Designing a nanobody against an HPt domain

The target is an HPt domain-containing protein from Schleiferiaceae, and the sequence used may be just one domain of it.

Target sequence: MGNLFSLRQLEELSGGMSEFVDSMIETFLEHTPTQLNDLVKAFKEGRWVDMGNLAHKIKPSIDLFEIPGIQQTIRDVEKIGKSGAPTPDLESKVMEVQNVLNEVFKQLRNR

Starting nanobody: QVQLVETGGGLVQAGGSLRLSCVASGGLSDPNFVGWFRQAPGKERDFVAGIVIALSFIYYQDSVKGRFTISRDNAKNTVYLQMNSLKPEDTAVYYCKAIKPGYSSSPDKYGVWGRGTLVTVSS

Here is the predicted structure of the unmutated complex.
Amino acid sequence: MGNLFSLRQLEELSGGMSEFVDSMIETFLEHTPTQLNDLVKAFKEGRWVDMGNLAHKIKPSIDLFEIPGIQQTIRDVEKIGKSGAPTPDLESKVMEVQNVLNEVFKQLRNR
Amino acid sequence: QVQLVETGGGLVQAGGSLRLSCVASGGLSDPNFVGWFRQAPGKERDFVAGIVIALSFIYYQDSVKGRFTISRDNAKNTVYLQMNSLKPEDTAVYYCKAIKPGYSSSPDKYGVWGRGTLVTVSS
């Protein structure tokens, strides 16, 4: 099973400096799971704008770690949330973000 | 097209200070990363300091910690490198780099470099 992310952009940022990349991964693993849990909670509680703002906060990390499976999905969640008007497919999008990010966290922890 | 221009280089005596500026043009207003690198004569380009905006994180190479400070202005189009307690070993051409990646195949995905500014620290 291949990785759902790429570290290439982080390596380019640092000129290949492994301590930088490791620090970035540690920061991501420290903060992003909480942001994701808050996003899912906002969805379950019908707090659409809060959900959209949390998607906005997570989005740059998804891009930075190059997680292509959910790059569009997180943008959809952001847009739907900020509109205040949930769509029929919102739940499937939120669950996709959750499932993929949880697998990315697992892969990064076991690297 | 995004362009980065470094300014603020020059000749300074050891122990002195300089402030470098990296000014972005062409809409690099919300990058994921902005950083400073340097290249001494005969050496490869090395990381100095960077702001990883996506994670609210600043990272410094060990050799400059406590002496150099990276910051960004409120307009988000200028990043500074304040260099204090300069040493002859800091002599290099200093480059800034910025990344504003999307999920698309943008040519800017892996970053845009400035043209560099020379810093010479005399003993």

The target's site is mostly helical, with nonpolar Leu13, Phe20, Met24 and Leu64 among polar residues such as Gln9, Glu12, Ser23 and Gln71. Numbering runs sequentially along each chain, with no antibody scheme, and every swap is in the nanobody. All structures and binding changes here are a model's predictions, not observations.

1. What happens with L55I+K109R, when Leu55 in CDR2 rests against the target's Met24 and Thr27, and Lys109 in CDR3 forms a salt bridge with its Glu66? Computed binding is about level, so the starting design stays. Ile55 keeps only Met24, while Arg109 keeps the bridge but approaches the target's like-charged Arg8. Both swaps preserve side-chain character, which may explain the tolerance.

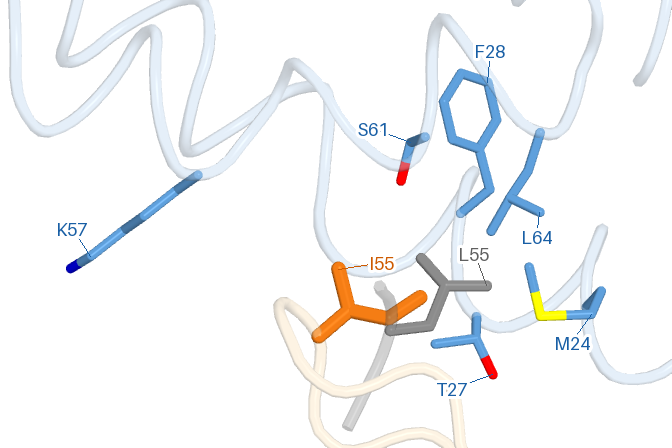
L55I near target Met24 and Thr27, with the old side chain gray, the new one orange and target residues blue. Dashes in these pictures mark polar contacts in a single prediction; the text counts only contacts that most of the models share.

2. What about N32Y+L55V+F57L? Asn32 in CDR1 grazes the target's Pro60 and Asp63, while Leu55 and Phe57 in CDR2 together cover its Ser23, Met24 and Thr27. The mutant is predicted to bind far worse. The model cannot place it reliably, so the cause is uncertain, though shrinking two neighboring nonpolar side chains could loosen the fit.

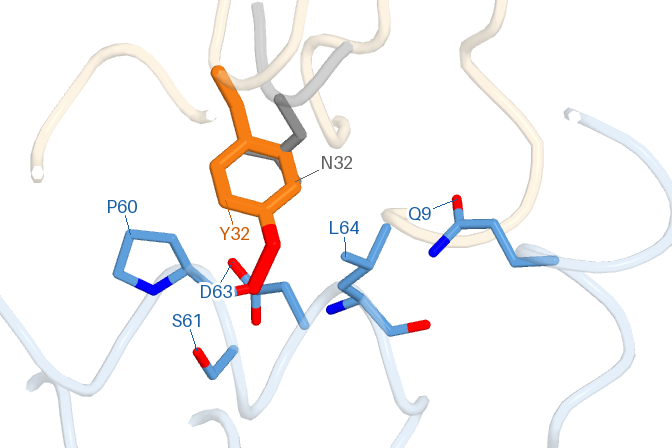
N32Y with target Pro60, Asp63 and Leu64.

3. How does V52P+P101T+G102R fare? Val52 in CDR2 touches the target's Met24; in CDR3, Pro101 and Gly102 skim its Asp63, and Gly102 also its Gln71 and Arg75. Computed binding goes down sharply, and no dependable pose emerges. Proline restricts the backbone and glycine frees it, so these swaps may reshape both loops.

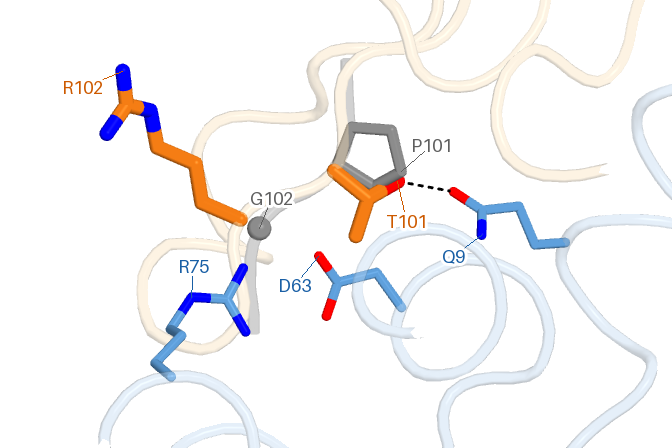
P101T and G102R with target Gln9, Asp63 and Arg75.

4. Lys97 in CDR3 donates a hydrogen bond to the backbone of the target's Glu12, so what does K97Y do? By the model, this mutant is far less likely to bind, and its position on the target is unclear. A rigid ring probably cannot stand in for lysine's flexible reach and charged tip.

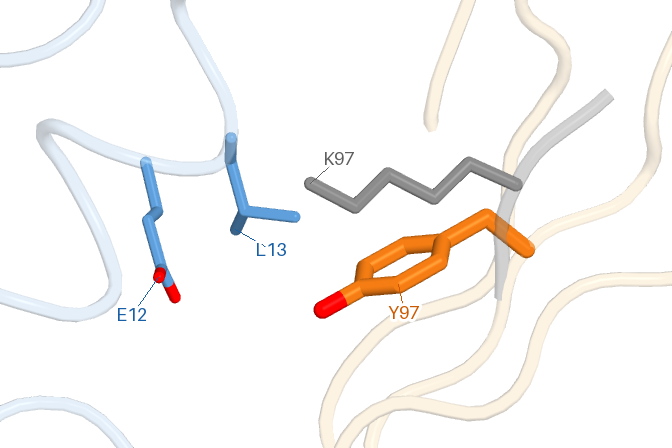
K97Y with target Glu12 and Leu13.

5. Asp30 in CDR1 has no lasting contact with the target; what comes of D30I? Computed binding goes up, making this the best design so far. Ile30 has no lasting contact either, so the contacts leave the gain unexplained.

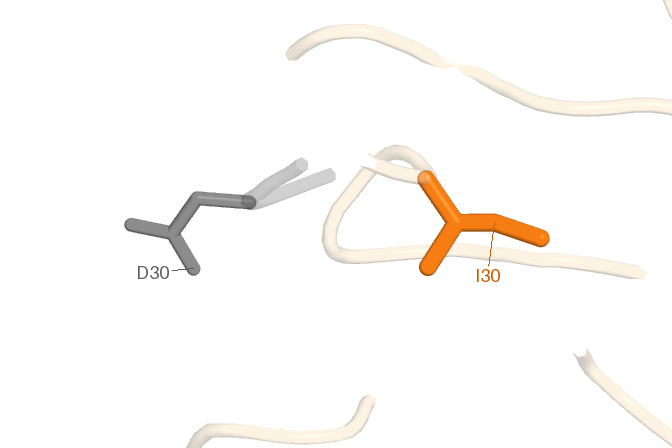
D30I, with the old binder overlaid on the new pose and no target residue close enough to draw.

6. With Ile30 in place, what does P101I+S104A+K109R do to CDR3? Pro101 brushes the target's Gln9 and Asp63, Ser104 has no regular partner, and Lys109 pairs with the target's Glu66. The mutant is predicted to bind better, and all three swaps carry forward. Ile101 settles against Gln9 and Ala104 grazes the target's Gln71, although the salt bridge disappears and the nanobody's Leu55 and Tyr110 lose contacts. Closer packing at 101 may outweigh those losses, but no swap is tested alone here.

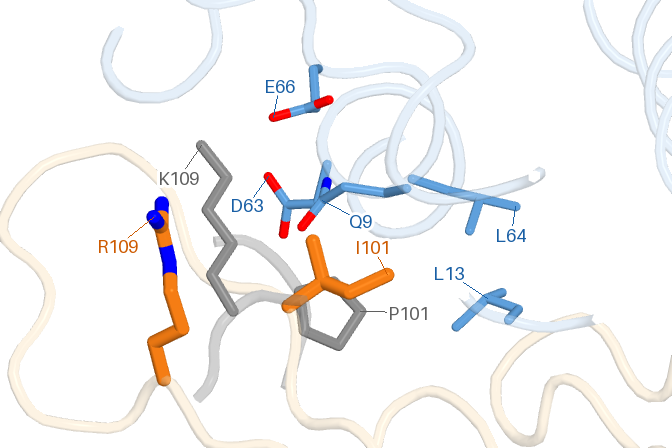
P101I and K109R with target Gln9, Asp63 and Glu66.

7. Where does A54G+F57Y+Y103I lead? Ala54 touches the target's Pro60, Phe57 covers its Phe20, Ser23, Met24 and Thr27, and Tyr103 lies against its Gln71 and Arg75 while hydrogen-bonding to Gln72. Computed binding goes down. Gly54 loses its contact and Ile103 the hydrogen bond. Tyr57 leaves Phe20 and Ser23 for the target's Phe28 and Leu64, bonding to its Ser61, an exchange that apparently fails to offset the losses.

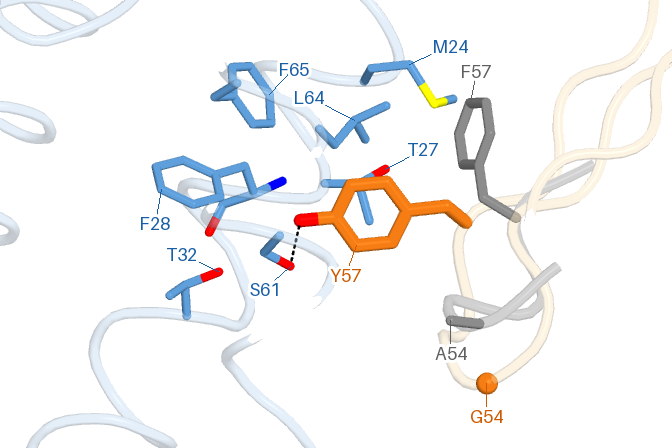
F57Y and A54G with target Met24, Thr27, Phe28, Ser61 and Leu64.

8. Ile101 sits against the target's Gln9, so how does I101Q compare? It is predicted to bind far worse. Gln101 holds no consistent contact, and new ones from the nanobody's Val52 and Leu55 do not compensate. Although its neighbor is polar, position 101 seems to need nonpolar bulk.

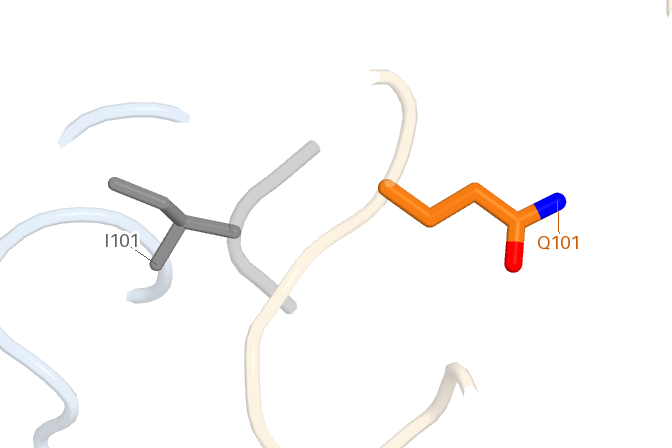
I101Q, with the old binder overlaid on the new pose and no target residue close enough to draw.

9. What follows from I99V, which trims a CDR3 side chain touching the target's Leu13? By the model, the mutant is more likely to bind, and it becomes the best design so far. Val99 still touches Leu13. The smaller branch may fit more comfortably, though the contacts themselves show no difference.

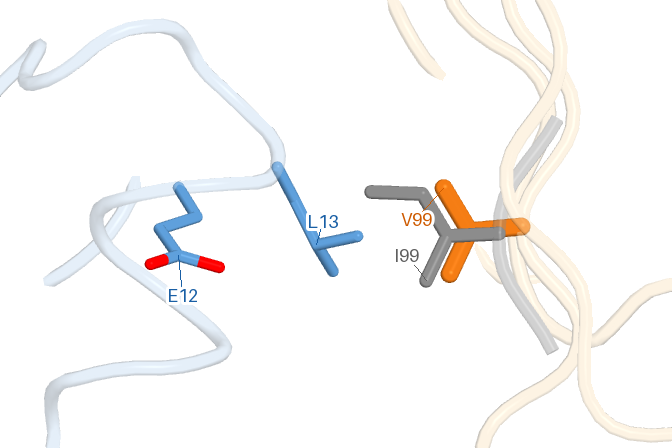
I99V with target Glu12 and Leu13.

10. Leu55 now leans on the target's Pro60; what does L55I do alone? Computed binding hardly moves, and the swap is not kept. Ile55 touches both Pro60 and the target's Met24, and the nanobody's Val52 reaches target Leu64. Extra contacts evidently need not improve the prediction.

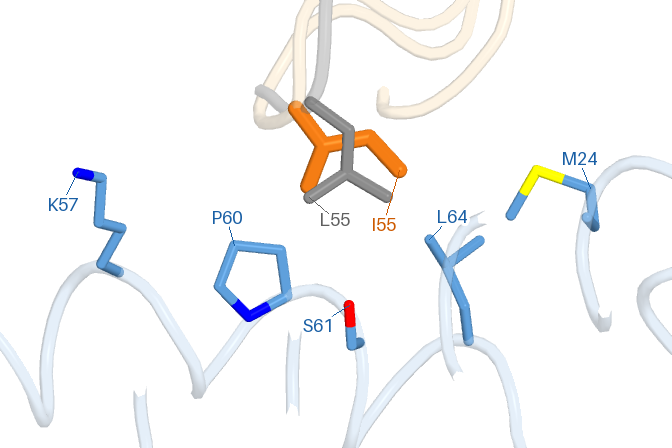
L55I with target Met24, Pro60 and Leu64.

11. What is the effect of F57N+Y59M+I101P? The CDR2 rings Phe57 and Tyr59 share the target's Phe20 and Ser23, Tyr59 also covers its Met17 and Glu19, and Ile101 meets its Gln9, Asp63 and Leu64. Computed binding goes down steeply. Asn57 hydrogen-bonds to target Ser23 and Thr27, but Met59 abandons Met17 and Glu19, Pro101 loses Leu64, and the nanobody's Lys97 loses its backbone bond. The new polar bonds probably cannot repay so much lost packing.

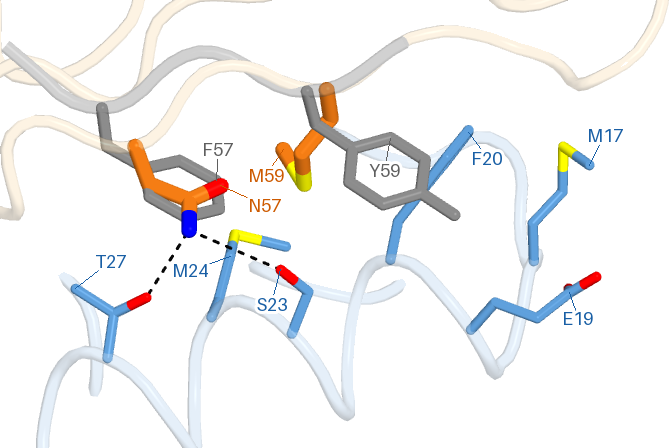
F57N and Y59M with target Met17, Glu19, Phe20, Ser23 and Thr27.

12. Phe33 in CDR1 touches the target's Leu13 and Phe20, and Phe57 also meets Phe20; how does the all-nonpolar F33L+F57I do? The mutant is predicted to bind much worse. Neither new side chain reaches Phe20. The nanobody's Lys97 trades its backbone bond for a salt bridge with target Glu12, Val99 loses Leu13, and Tyr103 loses its hydrogen bond. Ring size and shape seem to matter beyond greasiness.

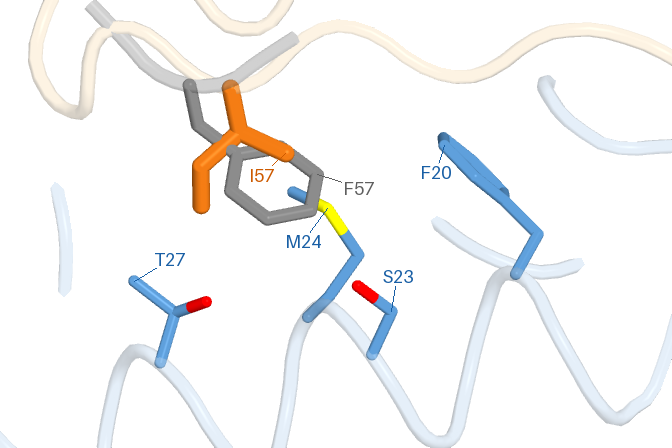
F57I with target Phe20, Ser23, Met24 and Thr27.

13. What does G111E bring to a CDR3 position with no regular target partner? Predicted binding is essentially unchanged, so Gly111 stays. Glu111 finds no partner either, which may be why the charge is tolerated. Elsewhere, the nanobody's Gln61 meets target Met17 and Lys97 bonds to the backbone of target Leu13, without evident benefit.

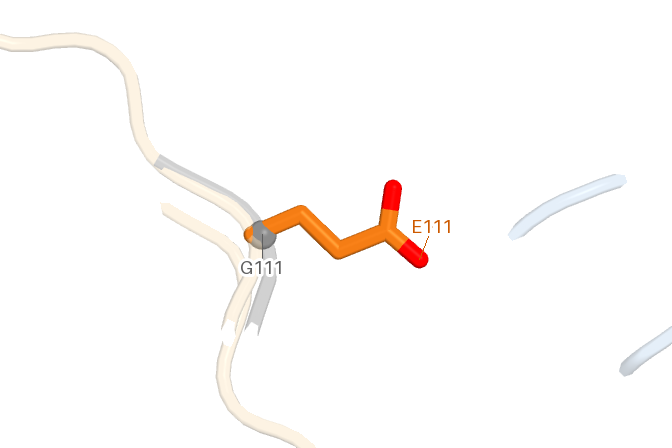
G111E, with no target residue close enough to draw.

14. And N32D+L55I, where Asn32 has no stable target contact and Leu55 touches the target's Pro60? Computed binding goes up, and the pair joins the best design so far. Ile55 moves to the target's Met24 and the nanobody's Val52 gains target Leu64, while Asp32 stays unengaged. Since L55I alone changes little, Asp32 or the combination probably matters, for reasons the contacts do not reveal.

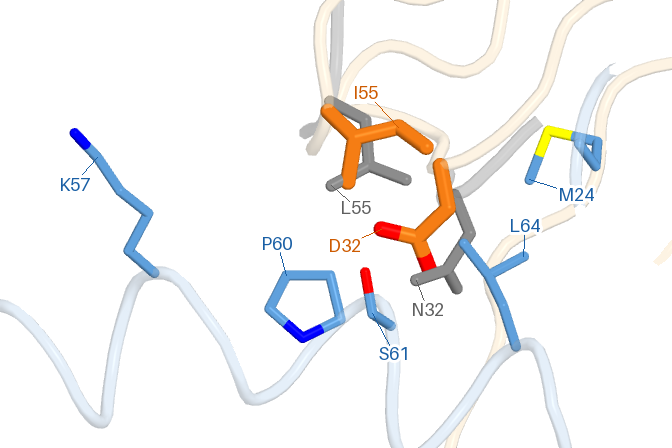
L55I and N32D with target Met24, Pro60 and Leu64.

15. How does F33V+F57Q compare, replacing the ring against the target's Leu13 and Phe20 and the one spanning its Phe20 to Thr27? By the model, the mutant is much less likely to bind. With no trustworthy pose, we can only infer that a small side chain and a polar one leave this largely nonpolar patch poorly covered.

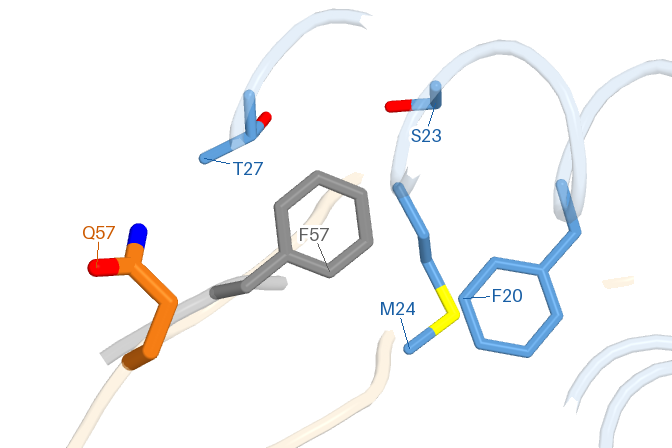
F57Q with target Phe20, Ser23, Met24 and Thr27.

16. What if I30D+A104S restores the starting residues at two positions lacking persistent target contacts? Computed binding stays about where it is, and Ile30 and Ala104 remain. Neither restored residue engages the target, and the nanobody's Tyr103 slips off target Gln72. The earlier benefit of Ile30 may therefore depend on the surrounding sequence.

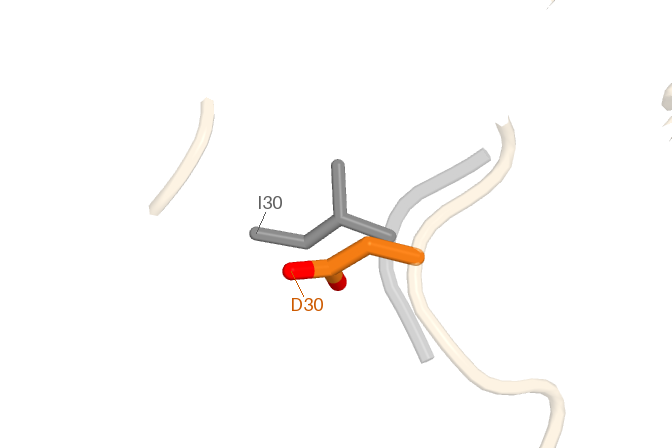
I30D, with no target residue close enough to draw.

17. What about F57N+I101V, with Phe57 over the target's Phe20, Ser23, Met24 and Thr27, and Ile101 against its Gln9 and Leu64? The mutant is predicted to bind worse. Val101 keeps those neighbors and adds target Asp63. Asn57 hydrogen-bonds to Ser23 and Thr27 but leaves Phe20, making the missing ring the likelier cause, though the swaps are not separated.

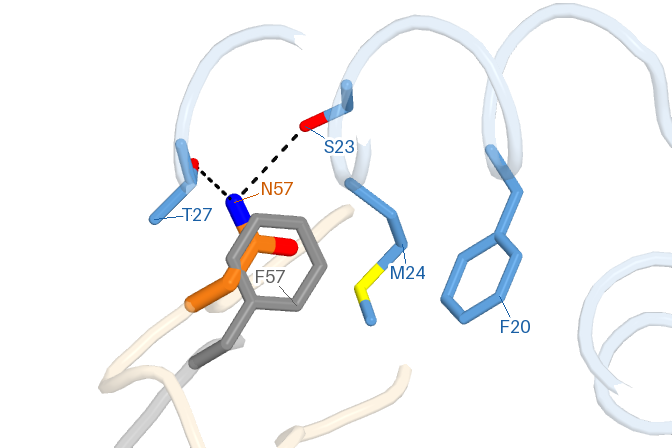
F57N with target Phe20, Ser23, Met24 and Thr27.

18. Phe57 and Tyr59 together line the target from Met17 to Thr27, so what does F57A+Y59A do? Computed binding goes down by a wide margin. Ala57 retains target Met24 and Thr27, Ala59 only Phe20, and the nanobody's Ile55 loses Met24. Methyl groups presumably bury too little of this surface.

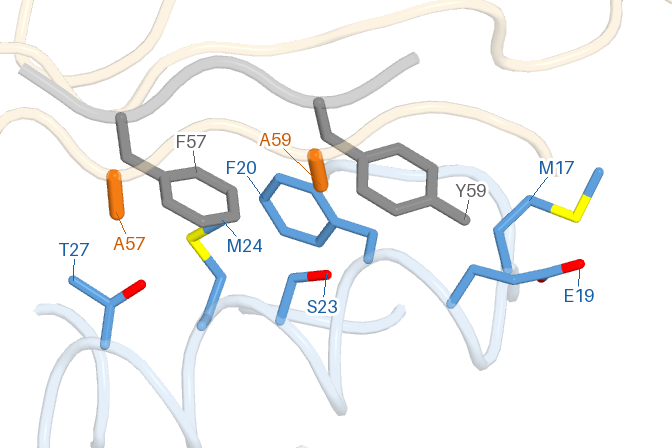
Y59A and F57A with target Met17, Glu19, Phe20, Ser23, Met24 and Thr27.

19. How does F33P+Y103F fare, given that Phe33 touches the target's Leu13 and Phe20, and Tyr103 its Gln71, Gln72 and Arg75? By the model, it is less likely to bind. Phe103 keeps the same neighbors, but Pro33 loses Phe20, and the nanobody's Val52 loses target Met24 and Leu64. That points toward position 33 without proving it.

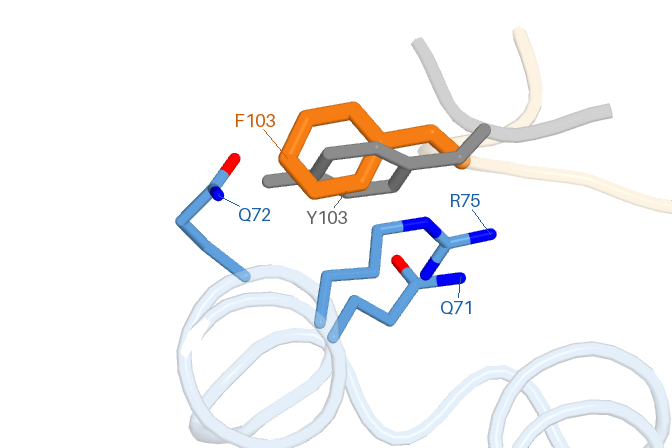
Y103F with target Gln71, Gln72 and Arg75.

The best design overall is mutant 14, carrying D30I+N32D+L55I+I99V+P101I+S104A+K109R. It is predicted to bind far better than the start, and its modelled interface is confident.

Final nanobody: QVQLVETGGGLVQAGGSLRLSCVASGGLSIPDFVGWFRQAPGKERDFVAGIVIAISFIYYQDSVKGRFTISRDNAKNTVYLQMNSLKPEDTAVYYCKAVKIGYASSPDRYGVWGRGTLVTVSS

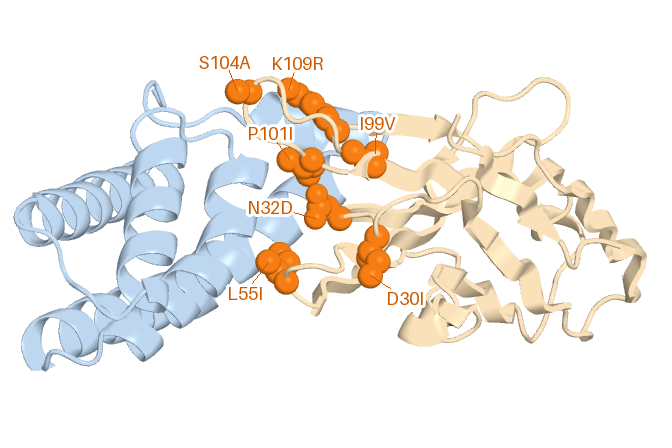
The final complex, with the target pale blue, the nanobody pale orange and side chains that differ from the start as orange spheres.

What does this target want from a binder? The predictions favor aromatic rings around its Phe20: the nanobody's Phe33, Phe57 and Tyr59, accompanied by the untested framework residue Phe47. Every mutant that changes 33, 57 or 59 is predicted to bind worse, although each carries more than one swap. Nearby, the nanobody's Val52, Ala54 and Ile55 supply nonpolar cover for the target's Met24, Pro60 and Leu64, with leucine at 55 doing about as well as isoleucine when tested alone.

In CDR3, the predictions favor Lys97 bonding to the target's Glu12 backbone, a compact valine at 99 against its Leu13, and isoleucine at 101 against its Gln9 and Leu64. They also retain Tyr103 along its Gln71, Gln72 and Arg75, while the salt bridge from 109 appears dispensable. They argue against tyrosine at 97, glutamine at 101, and giving up the rings around Phe20, even in return for new hydrogen bonds.